Minibinder design against an archaeal tRNA(Ile)-lysidine synthase

A tyrosine on a target helix, met by two binder phenylalanines and a glutamine, marked the site on this archaeal tRNA(Ile)-lysidine synthase. All structures here were generated by modelling, and effects on binding were predicted from those interfaces, never measured.

Target sequence, possibly a single domain: MDHLKRDALKRSIAEKERLLVAFSGGVDSSLLAKLAHDVLGDNAECILLDSETLPQSELQYAQNLARSLDLNFRIIKYSIFDFKPFLENTADRCYYCRKRSAQLLKSLAAEKGISCIADGVNLSDCSDFRPGIQASNEEGIWHPFLEAKISKQEIRDMAKAMGLAFYCKPSYACLSTRIPYGERITKESLVLVERSEDILKRMGFGQLRVRAHGQMARIEIPDQDMERAFGCREAIVRELKDAGFKYVTLDLEGFRSGSMNEVL

Starting minibinder, 88 residues: HELSPEEREERREEGLEQAREMLEEAQEGLRRLLDAGADEETLFAYFFPSLQGLAPFMDDYDVDEDETQRIAAELQNFANQVAEEARR

A model of the two together, with the target as the first chain:
């Protein structure tokens, strides 16, 4: 079953002859990029869009992963702050982010004479990510995993079967998710969040989020790290206040996906 | 063959302990490479197979995906830190 969907996907890719691939270093886009590279070689050009909402640690990971896979890849820097609807940080944020990304990819594809642009949207995304998918569909982005009816779990299973290390990589949301809906996103807030998360990572915390509620940091960490965080709380408070927060708090509910959808 | 709830928990705890030992070994390996002057590309060439080595703990020991991803995140964070030091 798994190899049948993979073979059909490879045939679809081969039919494109040239392909621009939206690459982020996440599991989905990395599997797509690897499959496209295996089929098309350098005619699969992978584009990493680098903006203020991408943590530098994720950019670094993605660059090194692209090198290890011998991908034909390019980094395109742009500023999300040139796109005012995103900055309002409404519930429609994902639509605007995806629309802008798709438009940038279309401009690049046109310059290169490439007619097909693909992203790693999969069957599992349709239940949770409709506004972003709508935006990319409006711009004509091809969703090969969705077309082949491939779920997130099937993507992980394919990466595993191919011996690819990234199938274990946790999903990582952009820095905008650390800002509550309705609060305007600023360069200063994204820098503050990224710096604060880097501080906690250097202290040895594996999974974490620093949610920025104005001047207050709300730290989310897994239950198994709570005792250690309390034990070094003075260092945590000092470092995050030095970074720019006035109040430093620990979220007792712990690390959980989608917590910022809980608008204050 | 079905394990009892107690047997599954014992297997999971054993797997988690072994995954933690692997994390520590990988971190030590990255430190030794950094101390030997390895560049970022070499550090990540060591890191990616180490990350792949977490897969058996999900498959064979019932360590769940969230726990595996937490350990993977710790390893990635550490690899990023040593790679940053290597760039200086």
């Amino acid at each position: 079953m798994d190899h049948l969907k993979r073979d059909a996907l490879k045939r679809s890719i081969a039919e494109k002859e040239r392909l621009l691939v939206a690459f982020s270093g996440g599991v989905d886009s990395s599997l797509l990029a690897k499959l496209a590279h295996d089929v098309l070689g350098d005619n699969a050009e992978c584009i990493l869009l680098d903006s203020e909402t991408l943590p530098q640690s994720e950019l670094q990971y993605a660059q090194n992963l692209a090198r290890s896979l011998d991908l034909n890849f390019r980094i395109i820097k742009y500023s999300i702050f040139d796109f005012k609807p995103f900055l309002e940080n409404t519930a429609d944020r994902c639509y605007y982010c995806r629309k802008r990304s798709a438009q940038l990819l279309k401009s690049l594809a046109a310059e290169k004479g490439i007619s097909c642009i693909a992203d790693g949207v999969n069957l599992s995304d349709c239940s949770d990510f409709r506004p972003g998918i709508q935006a990319s569909n409006e711009e004509g982005i091809w969703h090969p995993f969705l077309e082949a009816k491939i779920s997130k779990q099937e993507i992980r299973d394919m990466a595993k079967a191919m011996g690819l290390a990234f199938y274990c990589k946790p999903s990582y949301a952009c820095l905008s998710t650390r800002i509550p809906y309705g609060e305007r996103i600023t360069k200063e807030s994204l820098v503050l969040v990224e710096r604060s998360e880097d501080i906690l990572k250097r202290m040895g915390f594996g999974q974490l989020r620093v949610r920025a509620h104005g001047q207050m940091a709300r730290i989310e960490i897994p239950d198994q790290d709570m005792e250690r965080a309390f034990g070094c709380r003075e260092a945590i408070v000092r470092e995050l206040k030095d970074a720019g927060f006035k109040y430093v708090t620990l979220d007792l509910e712990g690390f959980r996906s989608g917590s910022m959808n809980e608008v204050l | 063959h079905e394990l009892s709830p107690e047997e599954r928990e014992e297997r999971r705890e054993e797997g988690l302990e072994q995954a933690r030992e692997m994390l520590e070994e990988a971190q030590e390996g990255l430190r030794r490479l950094l101390d030997a002057g390895a560049d970022e590309e070499t550090l990540f060439a060591y890191f990616f197979p180490s990350l792949q080595g977490l897969a058996p703990f999900m498959d064979d020991y019932d360590v769940d995906e969230d726990e595996t991803q937490r350990i993977a995140a710790e390893l990635q964070n550490f690899a990023n830190q040593v790679a940053e030091e290597a760039r200086r």

The binder's second helix lay against that tyrosine, Y61, and the target's stretch from K160 to C168. Its third helix ran from Y61 to P170 and the loop around G206. Each candidate was compared with the template, the best design up to then. Substitutions are always in the binder.

N80Y replaced a third-helix asparagine that rested on the target's Q60. It was predicted to boost binding greatly and became the template. The tyrosine reached the target's S57 as well as Q60, and binder E84 gained a hydrogen bond to Q60. The broad ring probably covered helix surface that asparagine left open.

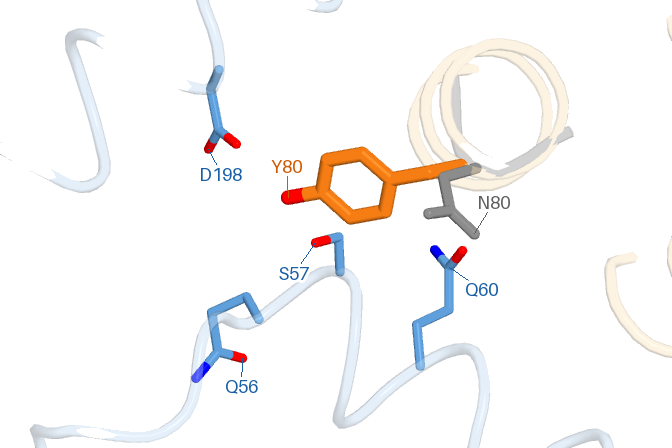
N80Y near the target's Q56, S57 and Q60, with the old side chain gray, the new one orange and target residues blue. Throughout, dashed lines are the polar contacts of just the one model drawn; the text counts only contacts that most of the models share.

One turn away, Q76Y changed a glutamine that hydrogen-bonded to the target's E58 and leaned on Y61. Predicted binding was essentially unchanged, so the template stayed. Tyrosine kept both partners and added S57 and P170, but binder F48 left the target's A165, perhaps offsetting the gain.

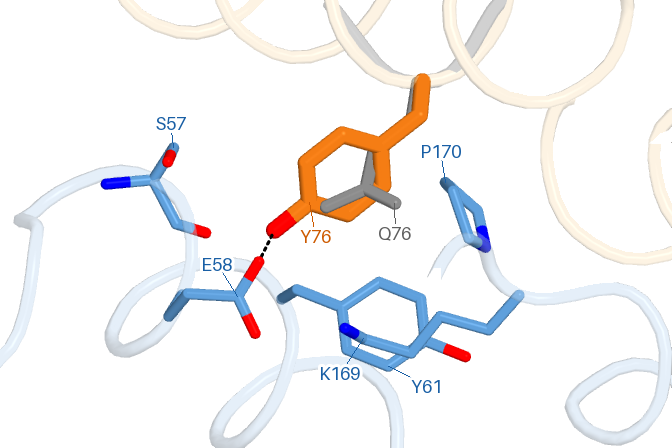
Q76Y among the target's S57, E58, Y61 and P170.

A83F enlarged a third-helix alanine that only grazed the target's Q60. The substitution was predicted to diminish binding and was dropped. The ring merely brushed the target's N64, while binder F44 shifted and F48 lost Y61 and N64. Bulk here seemed to disturb its neighbors for little return.

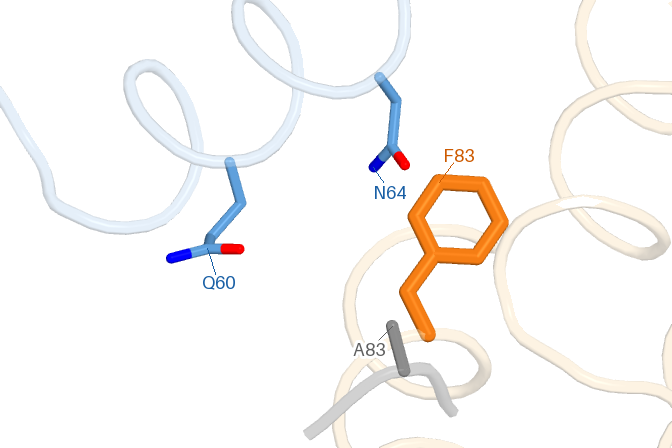
A83F beside the target's Q60 and N64.

In the second helix, L51Y altered a leucine lying against the target's C168. A large loss of binding was predicted, and leucine stayed. The complex could not be modelled with confidence, so any crowding by the rigid ring remained conjecture.

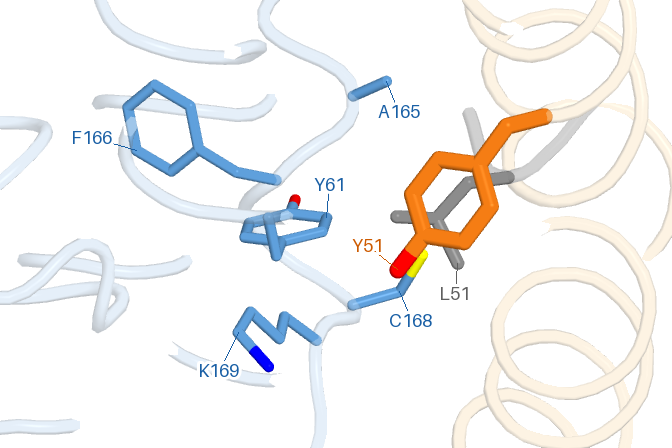
L51Y near the target's Y61, A165, C168 and K169.

F48H changed the second-helix phenylalanine nestled among the target's Y61, N64, L65, S68 and A165. This was predicted to diminish binding sharply and was discarded. No reliable placement emerged; the smaller, more polar histidine presumably suited this largely nonpolar hollow poorly.

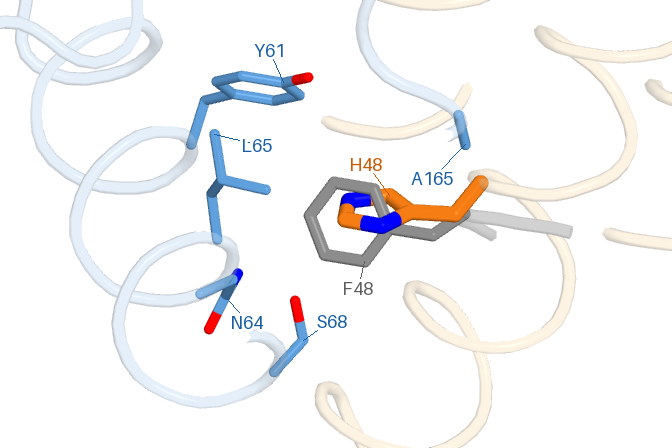
F48H amid the target's Y61, N64, L65, S68 and A165.

F44D + A83H replaced a second-helix ring lying on the target's Q60 and N64, along with the alanine at Q60's edge. The pair was predicted to diminish binding greatly and was not kept. Aspartate formed a salt bridge with the target's R67, but histidine hardly reached N64, and binder E40 lost its hold on N64. Losing the ring may have outweighed the bridge, though neither substitution was isolated.

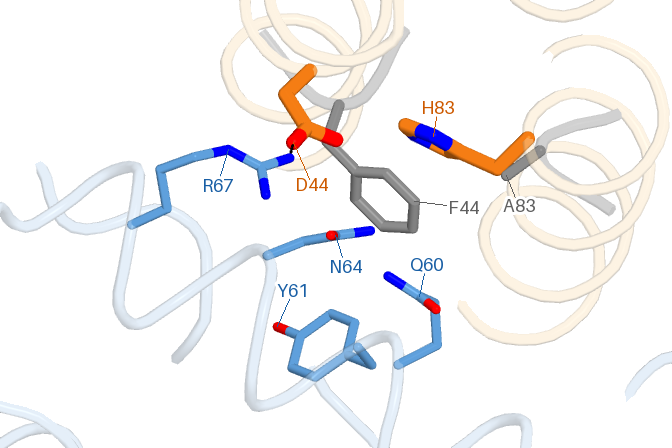
F44D + A83H near the target's Q60, Y61, N64 and R67.

F44Y added a hydroxyl to that same ring on Q60 and N64. A boost in binding was predicted, and the candidate became the template. Tyrosine retained both contacts, added the target's Y61 and hydrogen-bonded to Q60. An aromatic ring with a polar tip appeared well matched to this amide-lined surface.

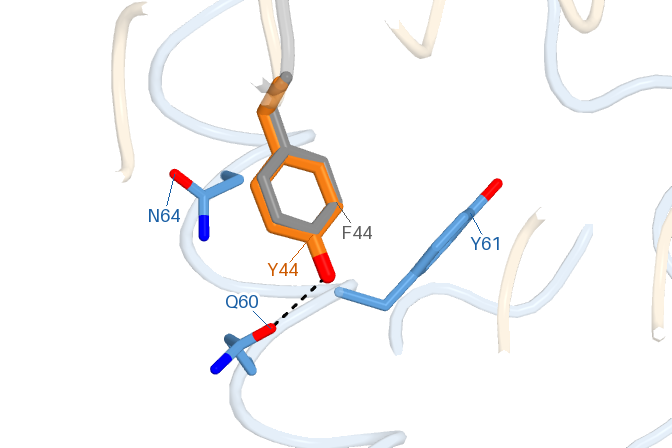
F44Y against the target's Q60, Y61 and N64.

Q52I exchanged a second-helix glutamine that touched the target's A165 and hydrogen-bonded to the G163 backbone. It was predicted to diminish binding severely, and glutamine was retained. Isoleucine still met A165 but could not make the hydrogen bond, a likely cause. Binder E84 also lost its bond to the target's Q60.

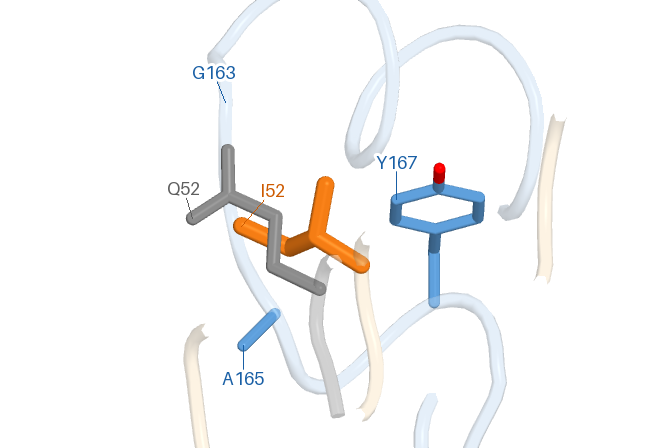
Q52I beside the target's G163, A165 and Y167.

L51Y + A73Y changed the leucine, now on the target's A165 and C168, and a third-helix alanine against G206 and Q207. Together they were predicted to diminish binding, leaving the template in place. Binder Y51 reached the target's Y61, C168 and K169, while Y73 met P170, Q207 and the S171 backbone. However, binder Y44, R70 and E74 each lost contact with a partner, suggesting that the added bulk displaced the helices.

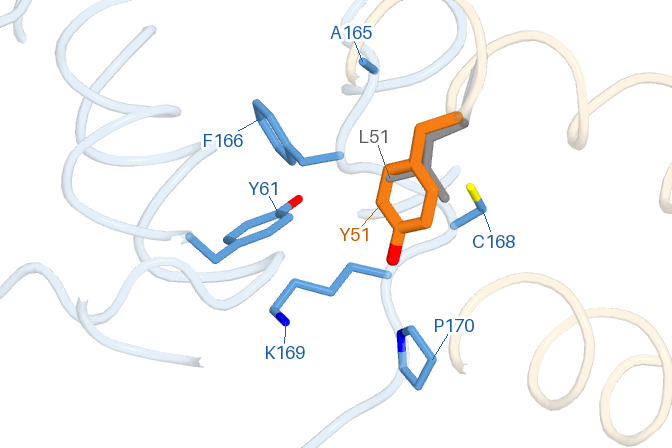
L51Y, from L51Y + A73Y, near the target's Y61, C168 and K169.

E65S shortened a third-helix glutamate that formed a salt bridge with the target's R156. The prediction was for greatly diminished binding, so glutamate stayed. Serine made no lasting target contact, probably lacking both the reach and the charge.

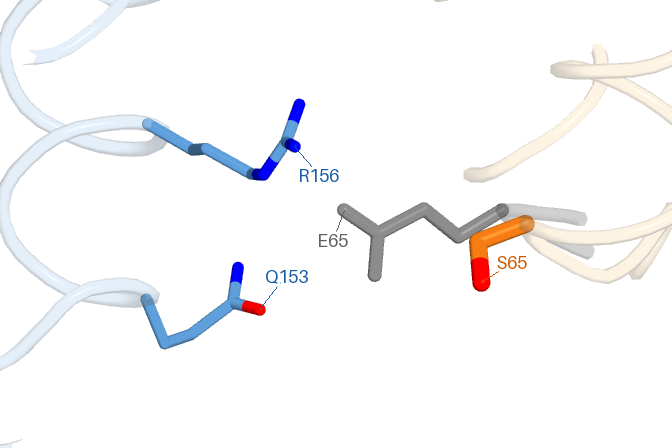
E65S near the target's Q153 and R156.

N77Q lengthened a third-helix asparagine that lay on the target's K201 and hydrogen-bonded to the backbone of F205 and G206. This substitution was predicted to diminish binding steeply and was set aside. Modelling found no dependable arrangement. Backbone hydrogen bonds demand precise geometry, which one extra methylene could have spoiled.

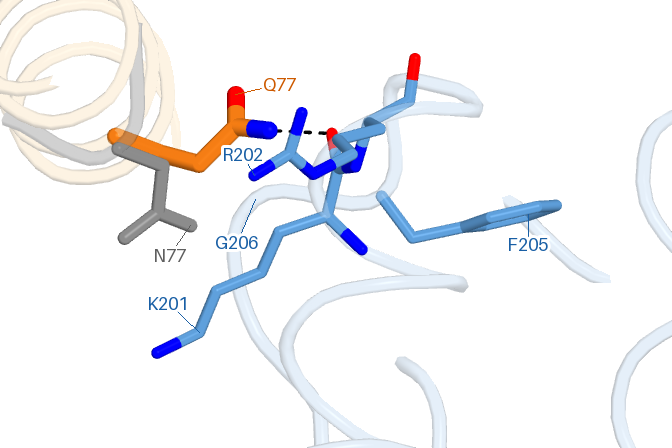
N77Q beside the target's K201, F205 and G206.

L51M + A79D altered the leucine on the target's A165 and C168 and a third-helix alanine that skimmed Q60. Predicted binding hardly moved, and neither was adopted. Methionine settled against the target's K169 instead, and aspartate found no consistent partner. A flexible nonpolar chain seemed tolerable at position 51, at least in this pairing.

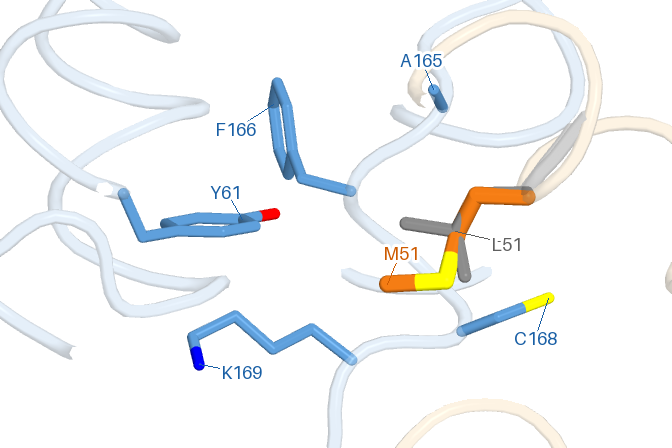
L51M, from L51M + A79D, near the target's A165, C168 and K169.

E40D trimmed a second-helix glutamate that touched the target's Q60 and hydrogen-bonded to N64. Binding was predicted to diminish, and the substitution was rejected. Aspartate scarcely reached either residue, and binder Y44 and E84 lost their hydrogen bonds to Q60. With charge unchanged, length was the likely issue.

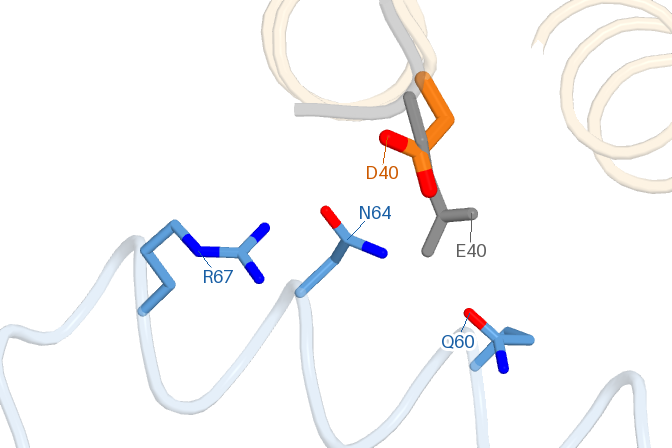
E40D near the target's Q60, N64 and R67.

Q76Y returned on the template carrying F44Y, where glutamine touched the target's Y61 and hydrogen-bonded to E58 and K169. No real change in binding was predicted, and glutamine remained. Tyrosine added the target's S57 and P170 but gave up K169, apparently an even trade.

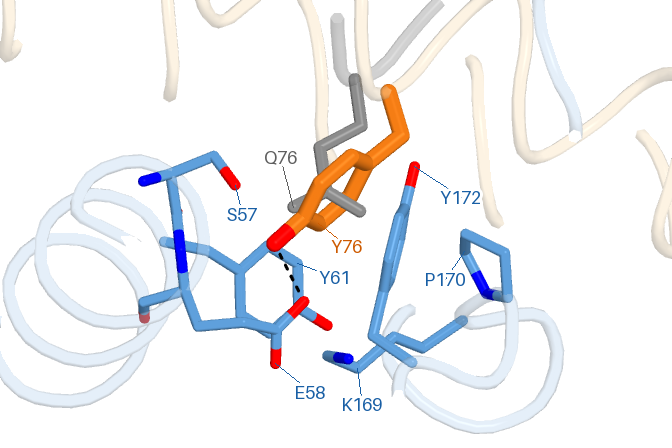
Q76Y among the target's S57, E58, Y61, K169 and P170.

F48H + Q81N changed the phenylalanine between the target's Y61 and A165 and a third-helix glutamine resting on R202. The combination was predicted to diminish binding heavily and went no further. Asparagine kept R202 and bonded to the target's K201 backbone, but histidine held only L65, and binder E40 and Y44 slipped off Q60. Given its earlier result alone, F48H was the likelier cause.

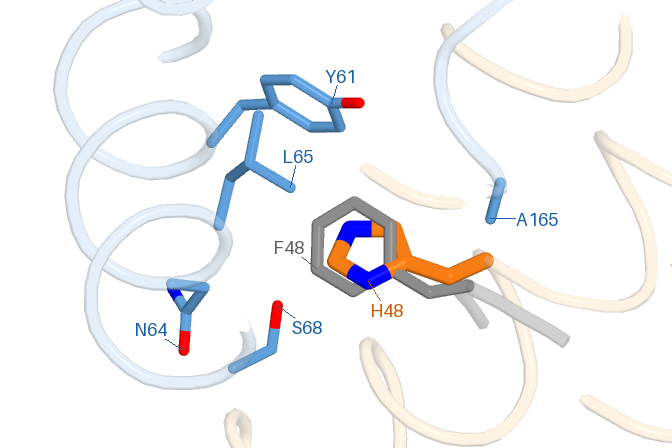
F48H, from F48H + Q81N, near the target's Y61, L65 and A165.

D59Q neutralized a second-helix aspartate salt-bridged to the target's K160. It was predicted to diminish binding drastically, so aspartate stayed. The variant could not be placed with confidence, consistent with the charge pair helping to anchor this end of the helix.

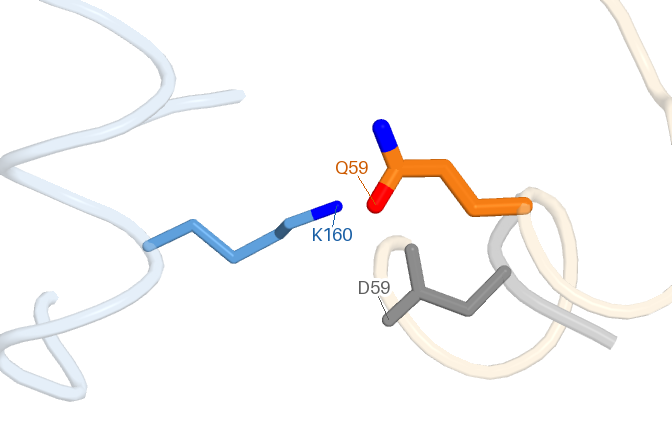
D59Q near the target's K160, with the variant overlaid on the template's pose.

A55G + R70N replaced a second-helix alanine, which touched the target's Y167 and made a backbone hydrogen bond to it, and a third-helix arginine lying across Q207, P222 and Q224. The pair was predicted to boost binding and became the template. Glycine made only glancing contact, while asparagine hydrogen-bonded to the target's D225 and the Q207 backbone. Binder Q69 gained a bond to the S171 backbone, and A72 and A73 met P170, although E65 lost its salt bridge to R156. The third helix may have seated more closely, but the credit could not be divided.

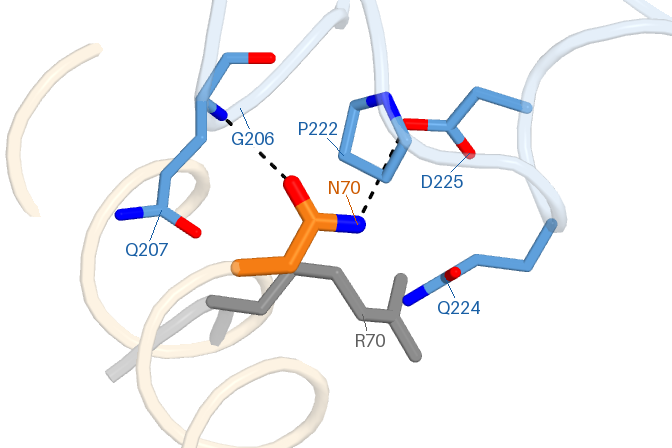
R70N, from A55G + R70N, near the target's Q207, P222, Q224 and D225.

The best design carried F44Y + A55G + R70N + N80Y. Its interface was modelled confidently, and it was predicted to bind far better than the starting minibinder.

Final sequence: HELSPEEREERREEGLEQAREMLEEAQEGLRRLLDAGADEETLYAYFFPSLQGLGPFMDDYDVDEDETQNIAAELQNFAYQVAEEARR

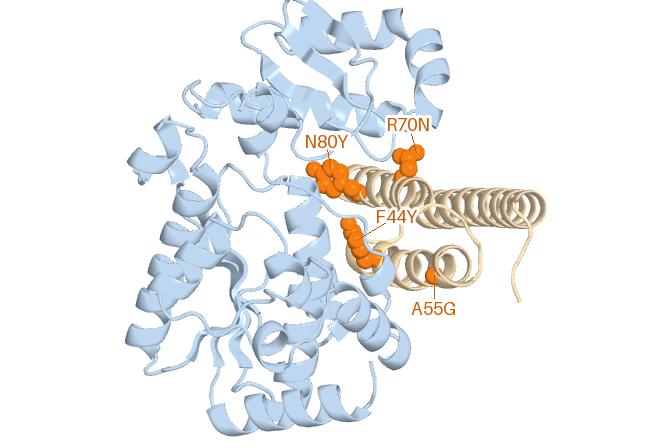
The final complex, with the target pale blue, the binder pale orange and side chains differing from the start as orange spheres.

The predictions favored an aromatic core against the target's S57 to S68 helix: phenylalanine at binder position 48, and tyrosines at 44 and 80 around the target's Q60. Around it they favored polar side chains of the right reach: binder E40 for the target's N64, Q52 for the G163 backbone, D59 for K160, and N77 for the backbone of F205 and G206. Glutamate was preferred to serine at 65, though its salt bridge was absent from the best design. G55 and N70 were supported only as a pair, and position 76 accepted glutamine or tyrosine. The predictions argued against histidine at 48, added rings at 51 or 83, and changing the length or removing the polar groups of those surrounding side chains.